# Reviewing a nanobody interface with a FeoA family protein

An arginine on a β-strand was the most distinctive residue of this site on a FeoA family protein from Paracoccaceae. Its backbone paired with the starting nanobody, while its side chain lay against two of the binder's glutamates.

Target sequence: MSPHFQPLALSPTGASVAVAALIGGREMQRRMTELGIVVGRELRVIRGGSAGPLVVAVGETRLALGQELSRKILVTIAP

Starting nanobody: QVQLQESGGGLVQPGGSLRLSCAASGTKIRFNIVGWYRQAPGKERELVASIISEDLLAYAESVEGRFTISRDNVKNTLYLQMNSLKPEDTAMYYCRDDDNDSWGQGTQVTVSS

The two are predicted to dock like this:
Amino acid sequence: MSPHFQPLALSPTGASVAVAALIGGREMQRRMTELGIVVGRELRVIRGGSAGPLVVAVGETRLALGQELSRKILVTIAP
Amino acid sequence: QVQLQESGGGLVQPGGSLRLSCAASGTKIRFNIVGWYRQAPGKERELVASIISEDLLAYAESVEGRFTISRDNVKNTLYLQMNSLKPEDTAMYYCRDDDNDSWGQGTQVTVSS
Repeated sequence: MSPHFQPLALSPTGASVAVAALIGGREMQRRMTELGIVVGRELRVIRGGSAGPLVVAVGETRLALGQELSRKILVTIAP
Repeated sequence: QVQLQESGGGLVQPGGSLRLSCAASGTKIRFNIVGWYRQAPGKERELVASIISEDLLAYAESVEGRFTISRDNVKNTLYLQMNSLKPEDTAMYYCRDDDNDSWGQGTQVTVSS
């Protein structure tokens, strides 16, 4: 795949990433869209997942994502 | 009949902690999107925290890192652990079950010296 996509789960604290793809069925994708997690969205990683849930900021909401879900959100590193 | 009953509110000093409980009947909250909302006088009701799925939790930016939402599926009870409380956390706190469009009656939290 080009460009190189990686799971959001691998993103370190403080990273800015852009959503590239969502791996999941229609209901998962609809739910993510309602939370603002859509292809092209830039996410700020507040706390990486190495020592607990991965936390990202989406507007004024903070989302705590488990490992399984954060592996299903593919991102690119913001240029 | 879905019924949600909040408890655990009270008066607490800044920096203190409270644990809110919401006992549910008429539904199994394990399968539902459930959460806590709050409303301060003169303000609109706002989301505090929600369990969207077992591995997806949402928090208001103002409470992330201080509040923890959880549930006990055996007791059919939703919790909100509130640490490092601030005067701006003063509000009526409501339990909500999104799937049944159901609200509790609320429990008051007052953070004041």

Numbering ran sequentially along each chain, without an antibody scheme. Binder D55, L57 and Y59 in CDR2, followed by framework E61, made backbone hydrogen bonds to target G66, A64, R62 and E60, respectively. Binder I52 and L56 rested on a neighbouring patch formed by target R31, L35, L65 and L69. Binder E61 formed a salt bridge with target R62, as did binder E64 with target R47.

All structures and outcomes here were predicted by a model, and none was tested experimentally. Each mutant was compared with the template, the best design up to that point.

## 1. D98K

Binder D98, in CDR3, had no stable contact with the target. With lysine in its place, the modelled interface improved greatly, and the mutant became the template. K98 made no stable contact either, so direct interactions did not explain the gain. A better charge balance in this acidic loop was one possibility.

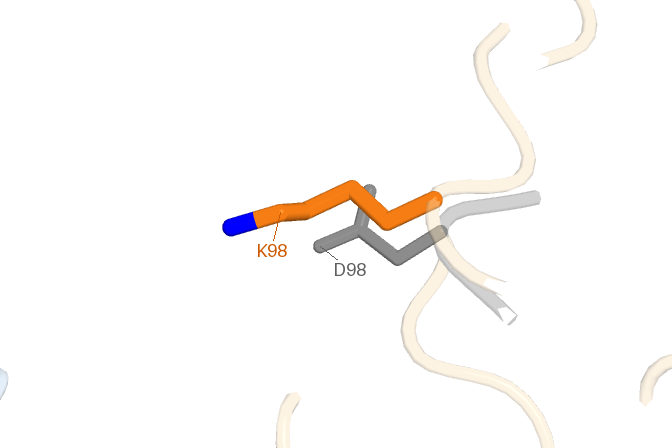
D98K is shown with the old side chain gray and the new one orange; target residues, blue in close-ups, were too distant to draw. Here and below, any dashes link polar atoms that lie close in one sampled model; the discussion ignores those that don't recur across predictions.

## 2. S53P

Proline replaced binder S53, a CDR2 residue that only grazed target R31. The modelled interface deteriorated sharply. No reliable binding pose emerged, perhaps because the loop, with its existing neighbours, could not accommodate proline's restricted backbone.

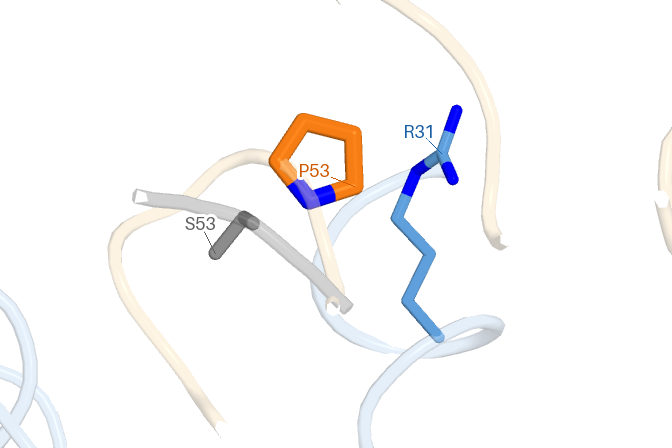
S53P is shown beside target R31.

## 3. F31L

Binder F31 in CDR1, which made no lasting target contact, became leucine. The modelled interface was essentially unchanged, and the template was kept. Leucine also stayed clear of the target, suggesting that the aromatic ring mattered little to the interface.

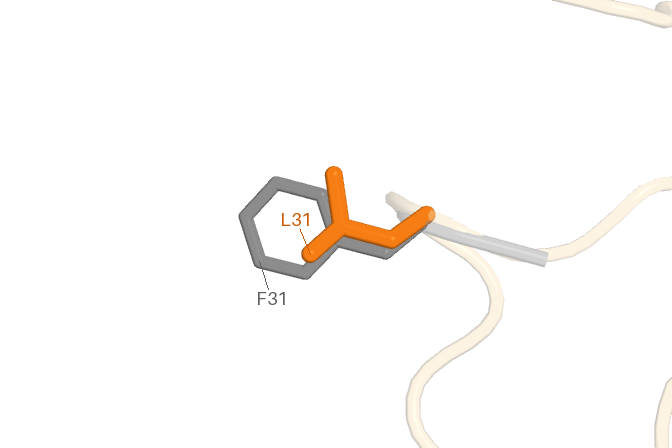
F31L is shown with no target residue near enough to draw.

## 4. I33L + S53T + Y59W

Binder I33 in CDR1 and S53 both brushed target R31, while Y59 paired with the backbone of target R62. The three mutations left the modelled interface about level and were not adopted.

W59 kept the backbone bond and spread over target V55, R62, L63 and A64. Binder L33 settled against target R31, binder D99 formed a salt bridge to it, and binder L56 reached target M32. However, T53 had no stable contact, and binder E64 lost its hold on target R47 and R62. Gains and losses may have cancelled.

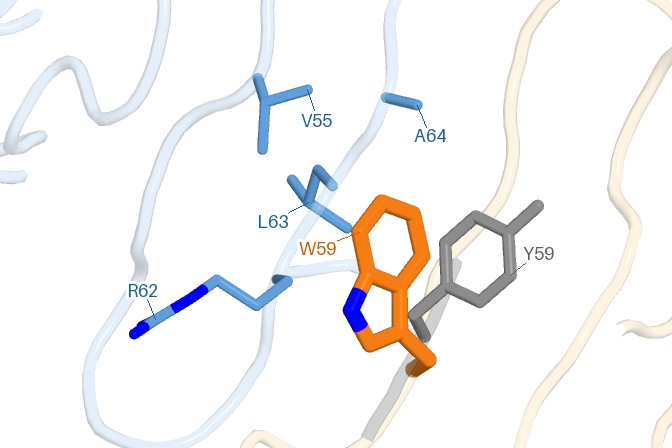
Y59W is shown with target V55, R62, L63 and A64.

## 5. S53R

Arginine was substituted for binder S53, at the fringe of target R31. The modelled interface neither improved nor deteriorated appreciably, so serine stayed. R53 only skimmed target M28 and L69, apparently finding room for its length but no useful partner.

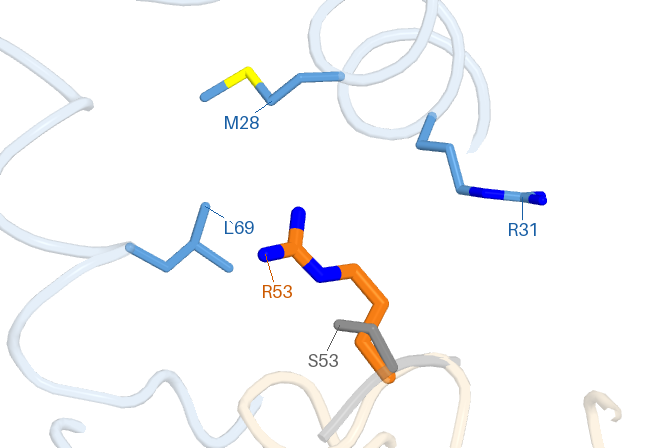
S53R is shown among target M28, R31 and L69.

## 6. Y59L

Binder Y59, the backbone partner of target R62, was changed to leucine. The modelled interface deteriorated. Since L59 retained the hydrogen bond, the contacts offered no clear cause, although tyrosine's broad ring may have supported the paired strands better.

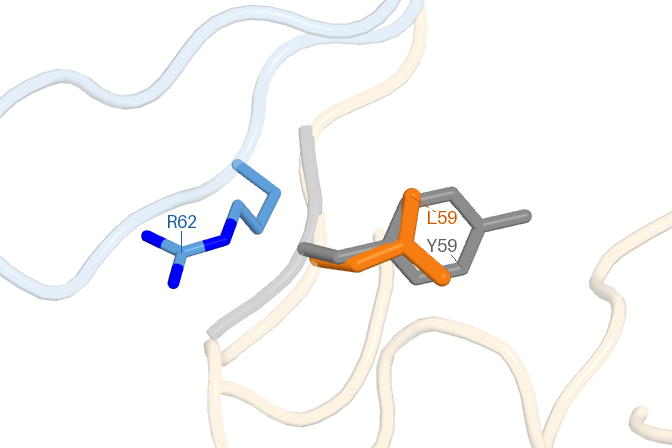
Y59L is shown next to target R62.

## 7. F31L + L57F + K98D

Binder L57 bonded to the backbone of target A64, whereas F31 and K98 had no persistent partners. Mutating all three caused a large deterioration in the modelled interface. F57 kept the bond, and the other two positions remained out of contact. Because F31L had been neutral and K98D undid a large gain, the charge reversal was the likeliest cause, though L57F could have contributed.

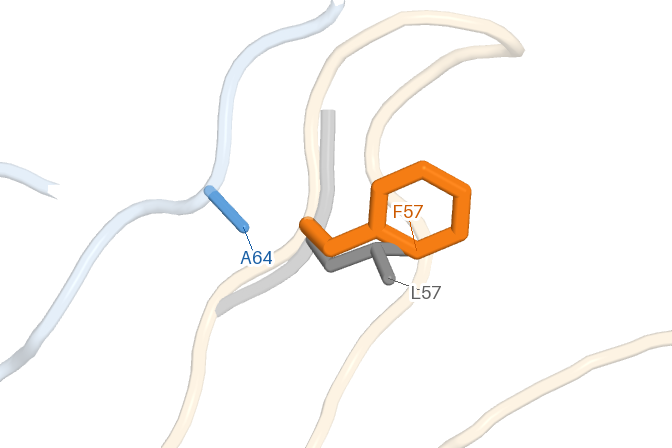
L57F is shown with target A64.

## 8. S53W + D55N + A58Y

In the template, binder D55 bonded to the backbone of target G66 and lay against G66 and L69, near the similarly charged E68. Binder S53 lightly touched target R31, and binder A58 skimmed target T61, R62 and L63. The modelled interface deteriorated severely in this mutant, which could not be placed with confidence. Two bulky rings may have crowded CDR2, but their effects could not be separated from that of D55N.

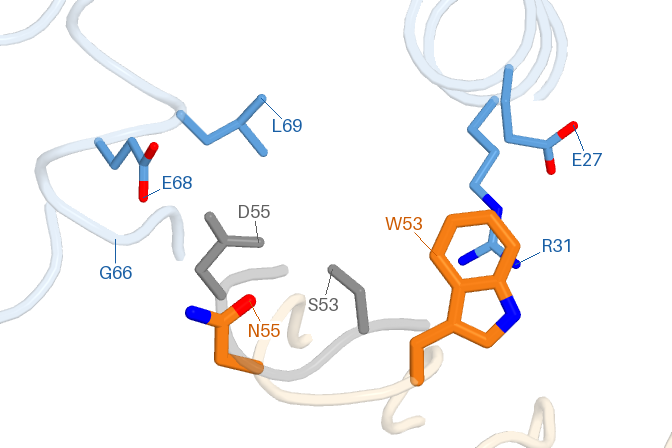
S53W and D55N are overlaid on the template's pose, with target E27, R31, G66, E68 and L69.

## 9. S53M + L57M + Y59L

These mutations altered binder S53, close to target R31, along with L57 and Y59, the backbone partners of target A64 and R62. Overall the modelled interface held steady, and the template stood.

Both backbone bonds survived. M53 lay against target M28 and R31, while binder I33 and L56 gained packing with target R31 and M32, respectively. As Y59L alone had been harmful, this added contact with the helix plausibly compensated for it.

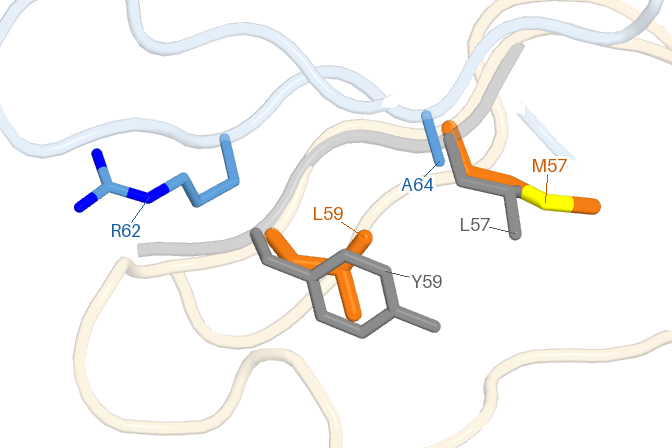
Y59L and L57M are shown with target R62 and A64.

## 10. Y59S

Serine took the place of binder Y59, opposite the backbone of target R62. The result was a deterioration of the modelled interface. The backbone bond persisted, but binder E64 lost its salt bridge to target R47. That bridge had also vanished in the tryptophan-containing mutant at no net cost, so the missing ring may have mattered as well.

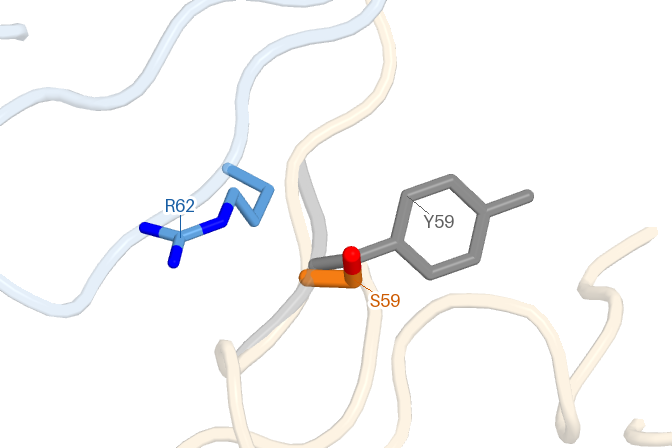
Y59S is shown beside target R62.

## 11. D55K

This mutation reversed the charge of binder D55, which touched target G66 and L69 and sat near target E68. The modelled interface deteriorated markedly, leaving no dependable pose. Lysine might have been expected to attract E68, but aspartate's short side chain often stabilises turns, and that role may have outweighed any repulsion.

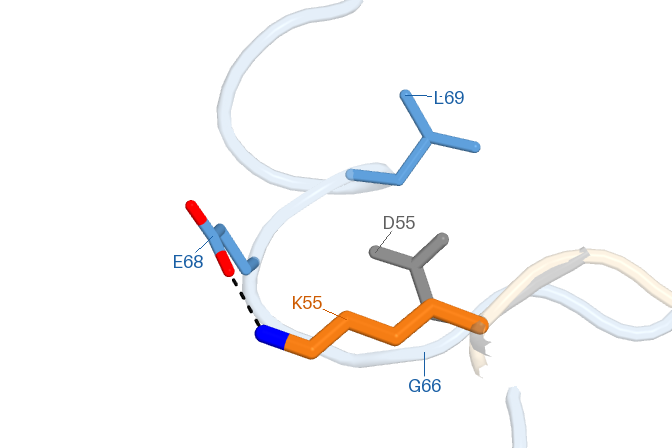
D55K is shown with target G66, E68 and L69.

## 12. I52L + A58T + Y59Q

Binder I52 rested on target R31 and L35 and made a backbone hydrogen bond to R31. Binder A58 grazed the target strand at T61 to L63, where binder Y59 paired with R62. A steep deterioration of the modelled interface followed the three mutations. With no trustworthy pose, the cause stayed uncertain, though altered branching at position 52 and loss of the tyrosine were both candidates.

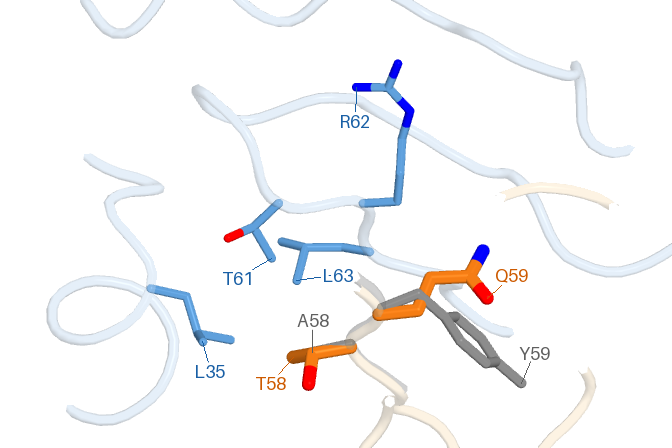
Y59Q and A58T are shown with target L35, T61, R62 and L63.

## 13. D101E

Binder D101, a CDR3 residue without a regular target partner, was lengthened to glutamate. This made no real difference to the modelled interface and was not carried forward. E101 kept the same charge and likewise made no stable contact.

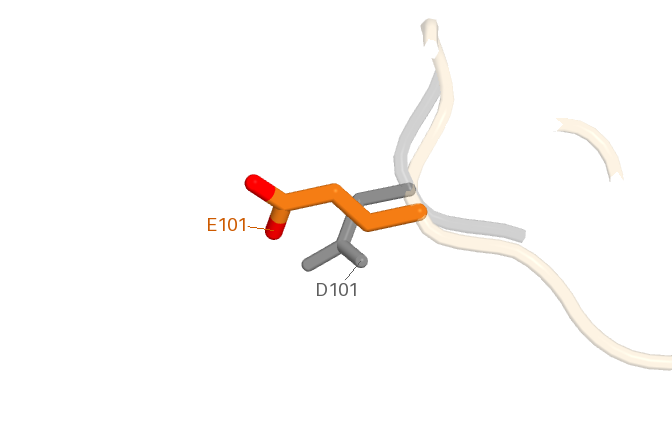
D101E is shown with no target residue within drawing range.

## 14. I33L + L57G + Y59R

Binder I33 lay at the edge of target R31, and L57 and Y59 paired with target A64 and R62. When all three were replaced, the modelled interface deteriorated greatly. No convincing pose was found. Glycine may have loosened the pairing strand, and arginine would have brought positive charge near target R47 and R62, but neither mutation was tested alone.

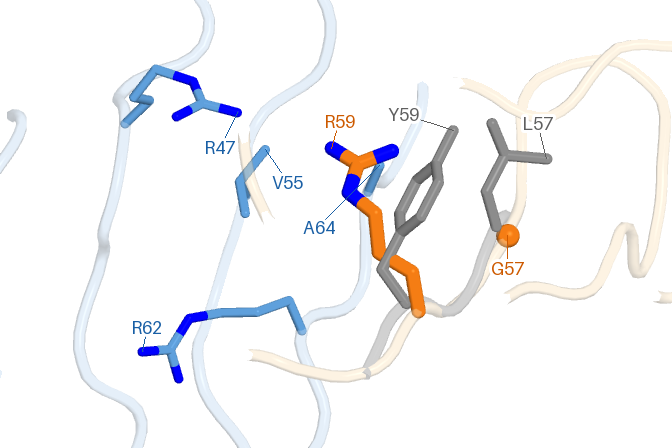
Y59R and L57G are overlaid on the template's pose, with target R47, V55, R62 and A64.

## 15. Y59H

Histidine replaced binder Y59 across from its backbone partner, target R62. Here the modelled interface deteriorated. H59 nevertheless kept the bond and leaned on R62, and binder I33 gained packing with target R31. The added contacts did not account for the result, which fitted a preference for a larger aromatic side chain.

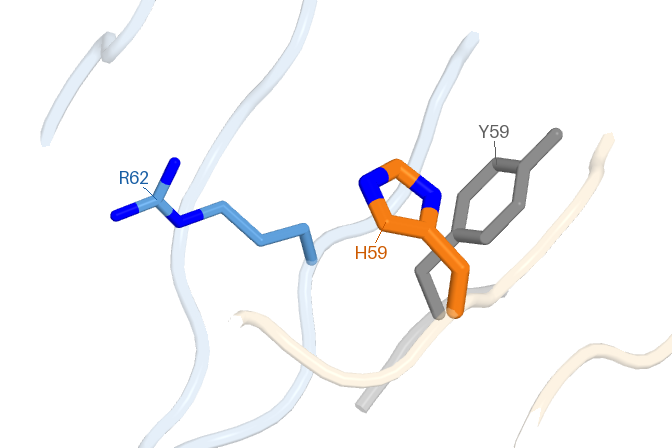
Y59H is shown against target R62.

## 16. S53P + E54D + L57S

Binder S53 just reached target R31, E54 had no stable contact, and L57 bonded to the backbone of target A64. Together the mutations improved the modelled interface, and this mutant became the template.

P53 rested on target R31, while D54 formed a salt bridge with R31 and touched target M28. S57 preserved the backbone bond. Binder I33 also gained packing with target R31 and E34, and binder I52 with target M32. Proline alone had been very damaging, so its effect evidently depended on the accompanying mutations. It may have helped aim the shorter acid at R31, but no single mutation could be credited.

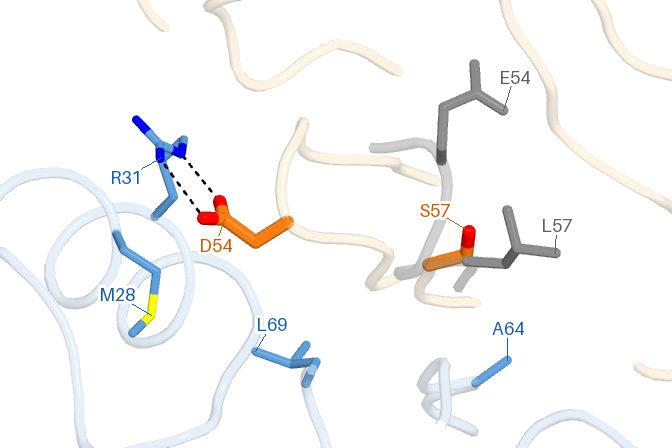
L57S and E54D are shown with target M28, R31, A64 and L69.

## 17. D54M

Binder D54, which touched target M28 and formed a salt bridge with target R31, became methionine. The modelled interface deteriorated substantially. M54 still lay against both residues but could not pair with the charge. Binder I33 also lost its packing with target E34, and binder I52 with target R31 and M32, suggesting that the salt bridge had helped seat this loop on the helix.

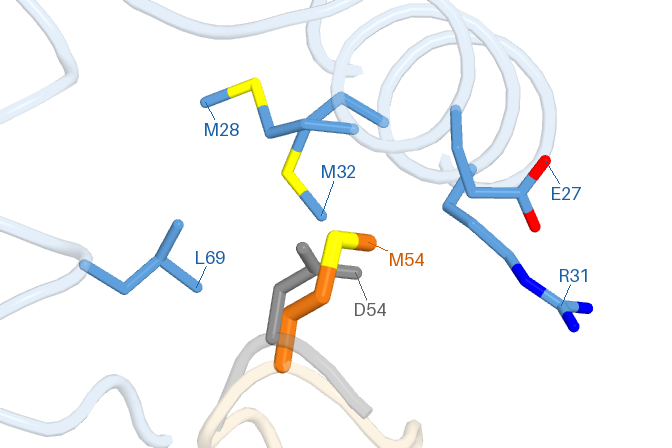
D54M is shown with target E27, M28, R31, M32 and L69.

## 18. I52L + P53V + D54G

Binder I52, P53 and D54 all engaged target R31, with I52 also on target M32 and L35, and D54 on target M28. Replacing the three made the modelled interface deteriorate drastically, and no pose was reliable. Losing both the acid and proline's rigidity probably disorganised the loop, while the share due to I52L remained unknown.

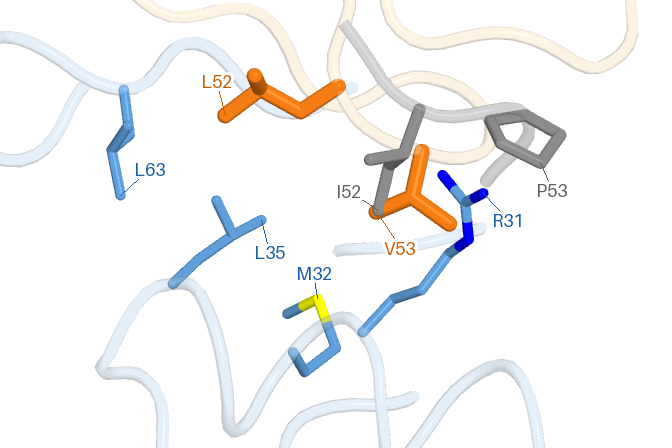
I52L and P53V are shown with target R31, M32, L35 and L63.

## 19. S57K

Lysine was introduced at binder S57, the backbone partner of target A64. The modelled interface deteriorated by a wide margin. K57 kept that bond, but binder I52 lost its packing with target M32, as did binder D54 with target M28. The long, charged side chain may have shifted the preceding loop.

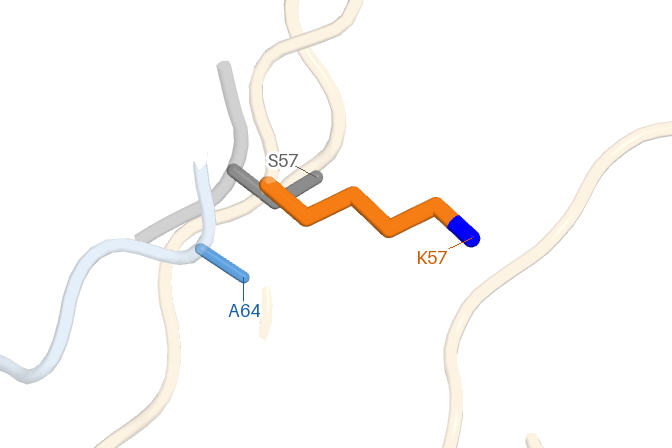
S57K is shown beside target A64.

## The resulting design and what the target favored

The best design was mutant 16, carrying S53P + E54D + L57S + D98K. Its modelled interface was greatly improved over the start, although it was predicted with only moderate confidence.

Final nanobody: QVQLQESGGGLVQPGGSLRLSCAASGTKIRFNIVGWYRQAPGKERELVASIIPDDLSAYAESVEGRFTISRDNVKNTLYLQMNSLKPEDTAMYYCRDKDNDSWGQGTQVTVSS

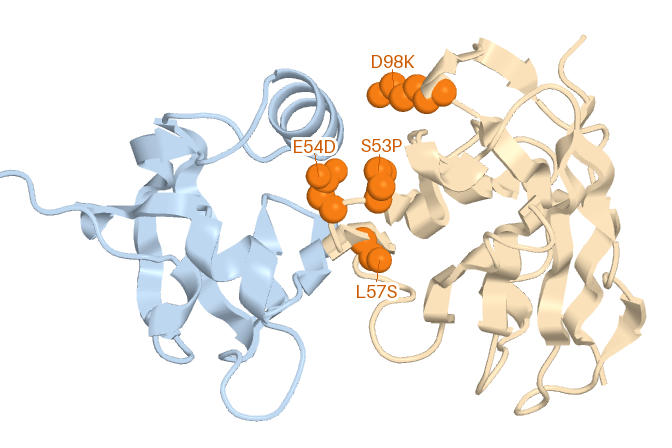
The final complex is shown with the target pale blue, the binder pale orange and the side chains that differ from the start as orange spheres.

The predictions favored a binder that paired with the target strand through the backbones of positions 55, 57, 59 and 61. Side chains still mattered there. Position 55 suited aspartate, and position 57 accommodated leucine or, in combinations, serine or methionine. Position 59 preferred tyrosine, with tryptophan tolerated alongside other mutations.

Beside the strand, the favored design placed hydrophobic I52, L56 and A58 around target L35, with L56 also reaching target M32, I37, L65 and L69. Binder I33, I52, P53 and acidic D54 surrounded target R31, with proline favored only in the company of D54 and S57. Complementary charges completed the site: binder E61 and E64 met target R62 and R47, and binder K98 and D99 met target E34 and R30. The K98 bridge, absent when lysine was first introduced, offered a possible reason for its benefit.

The predictions argued against lysine at binder position 55 or 57, a smaller side chain at 59, trading the acid at 54 for a hydrophobic residue, and restoring aspartate at 98. Extra contacts alone did not reliably improve the modelled interface.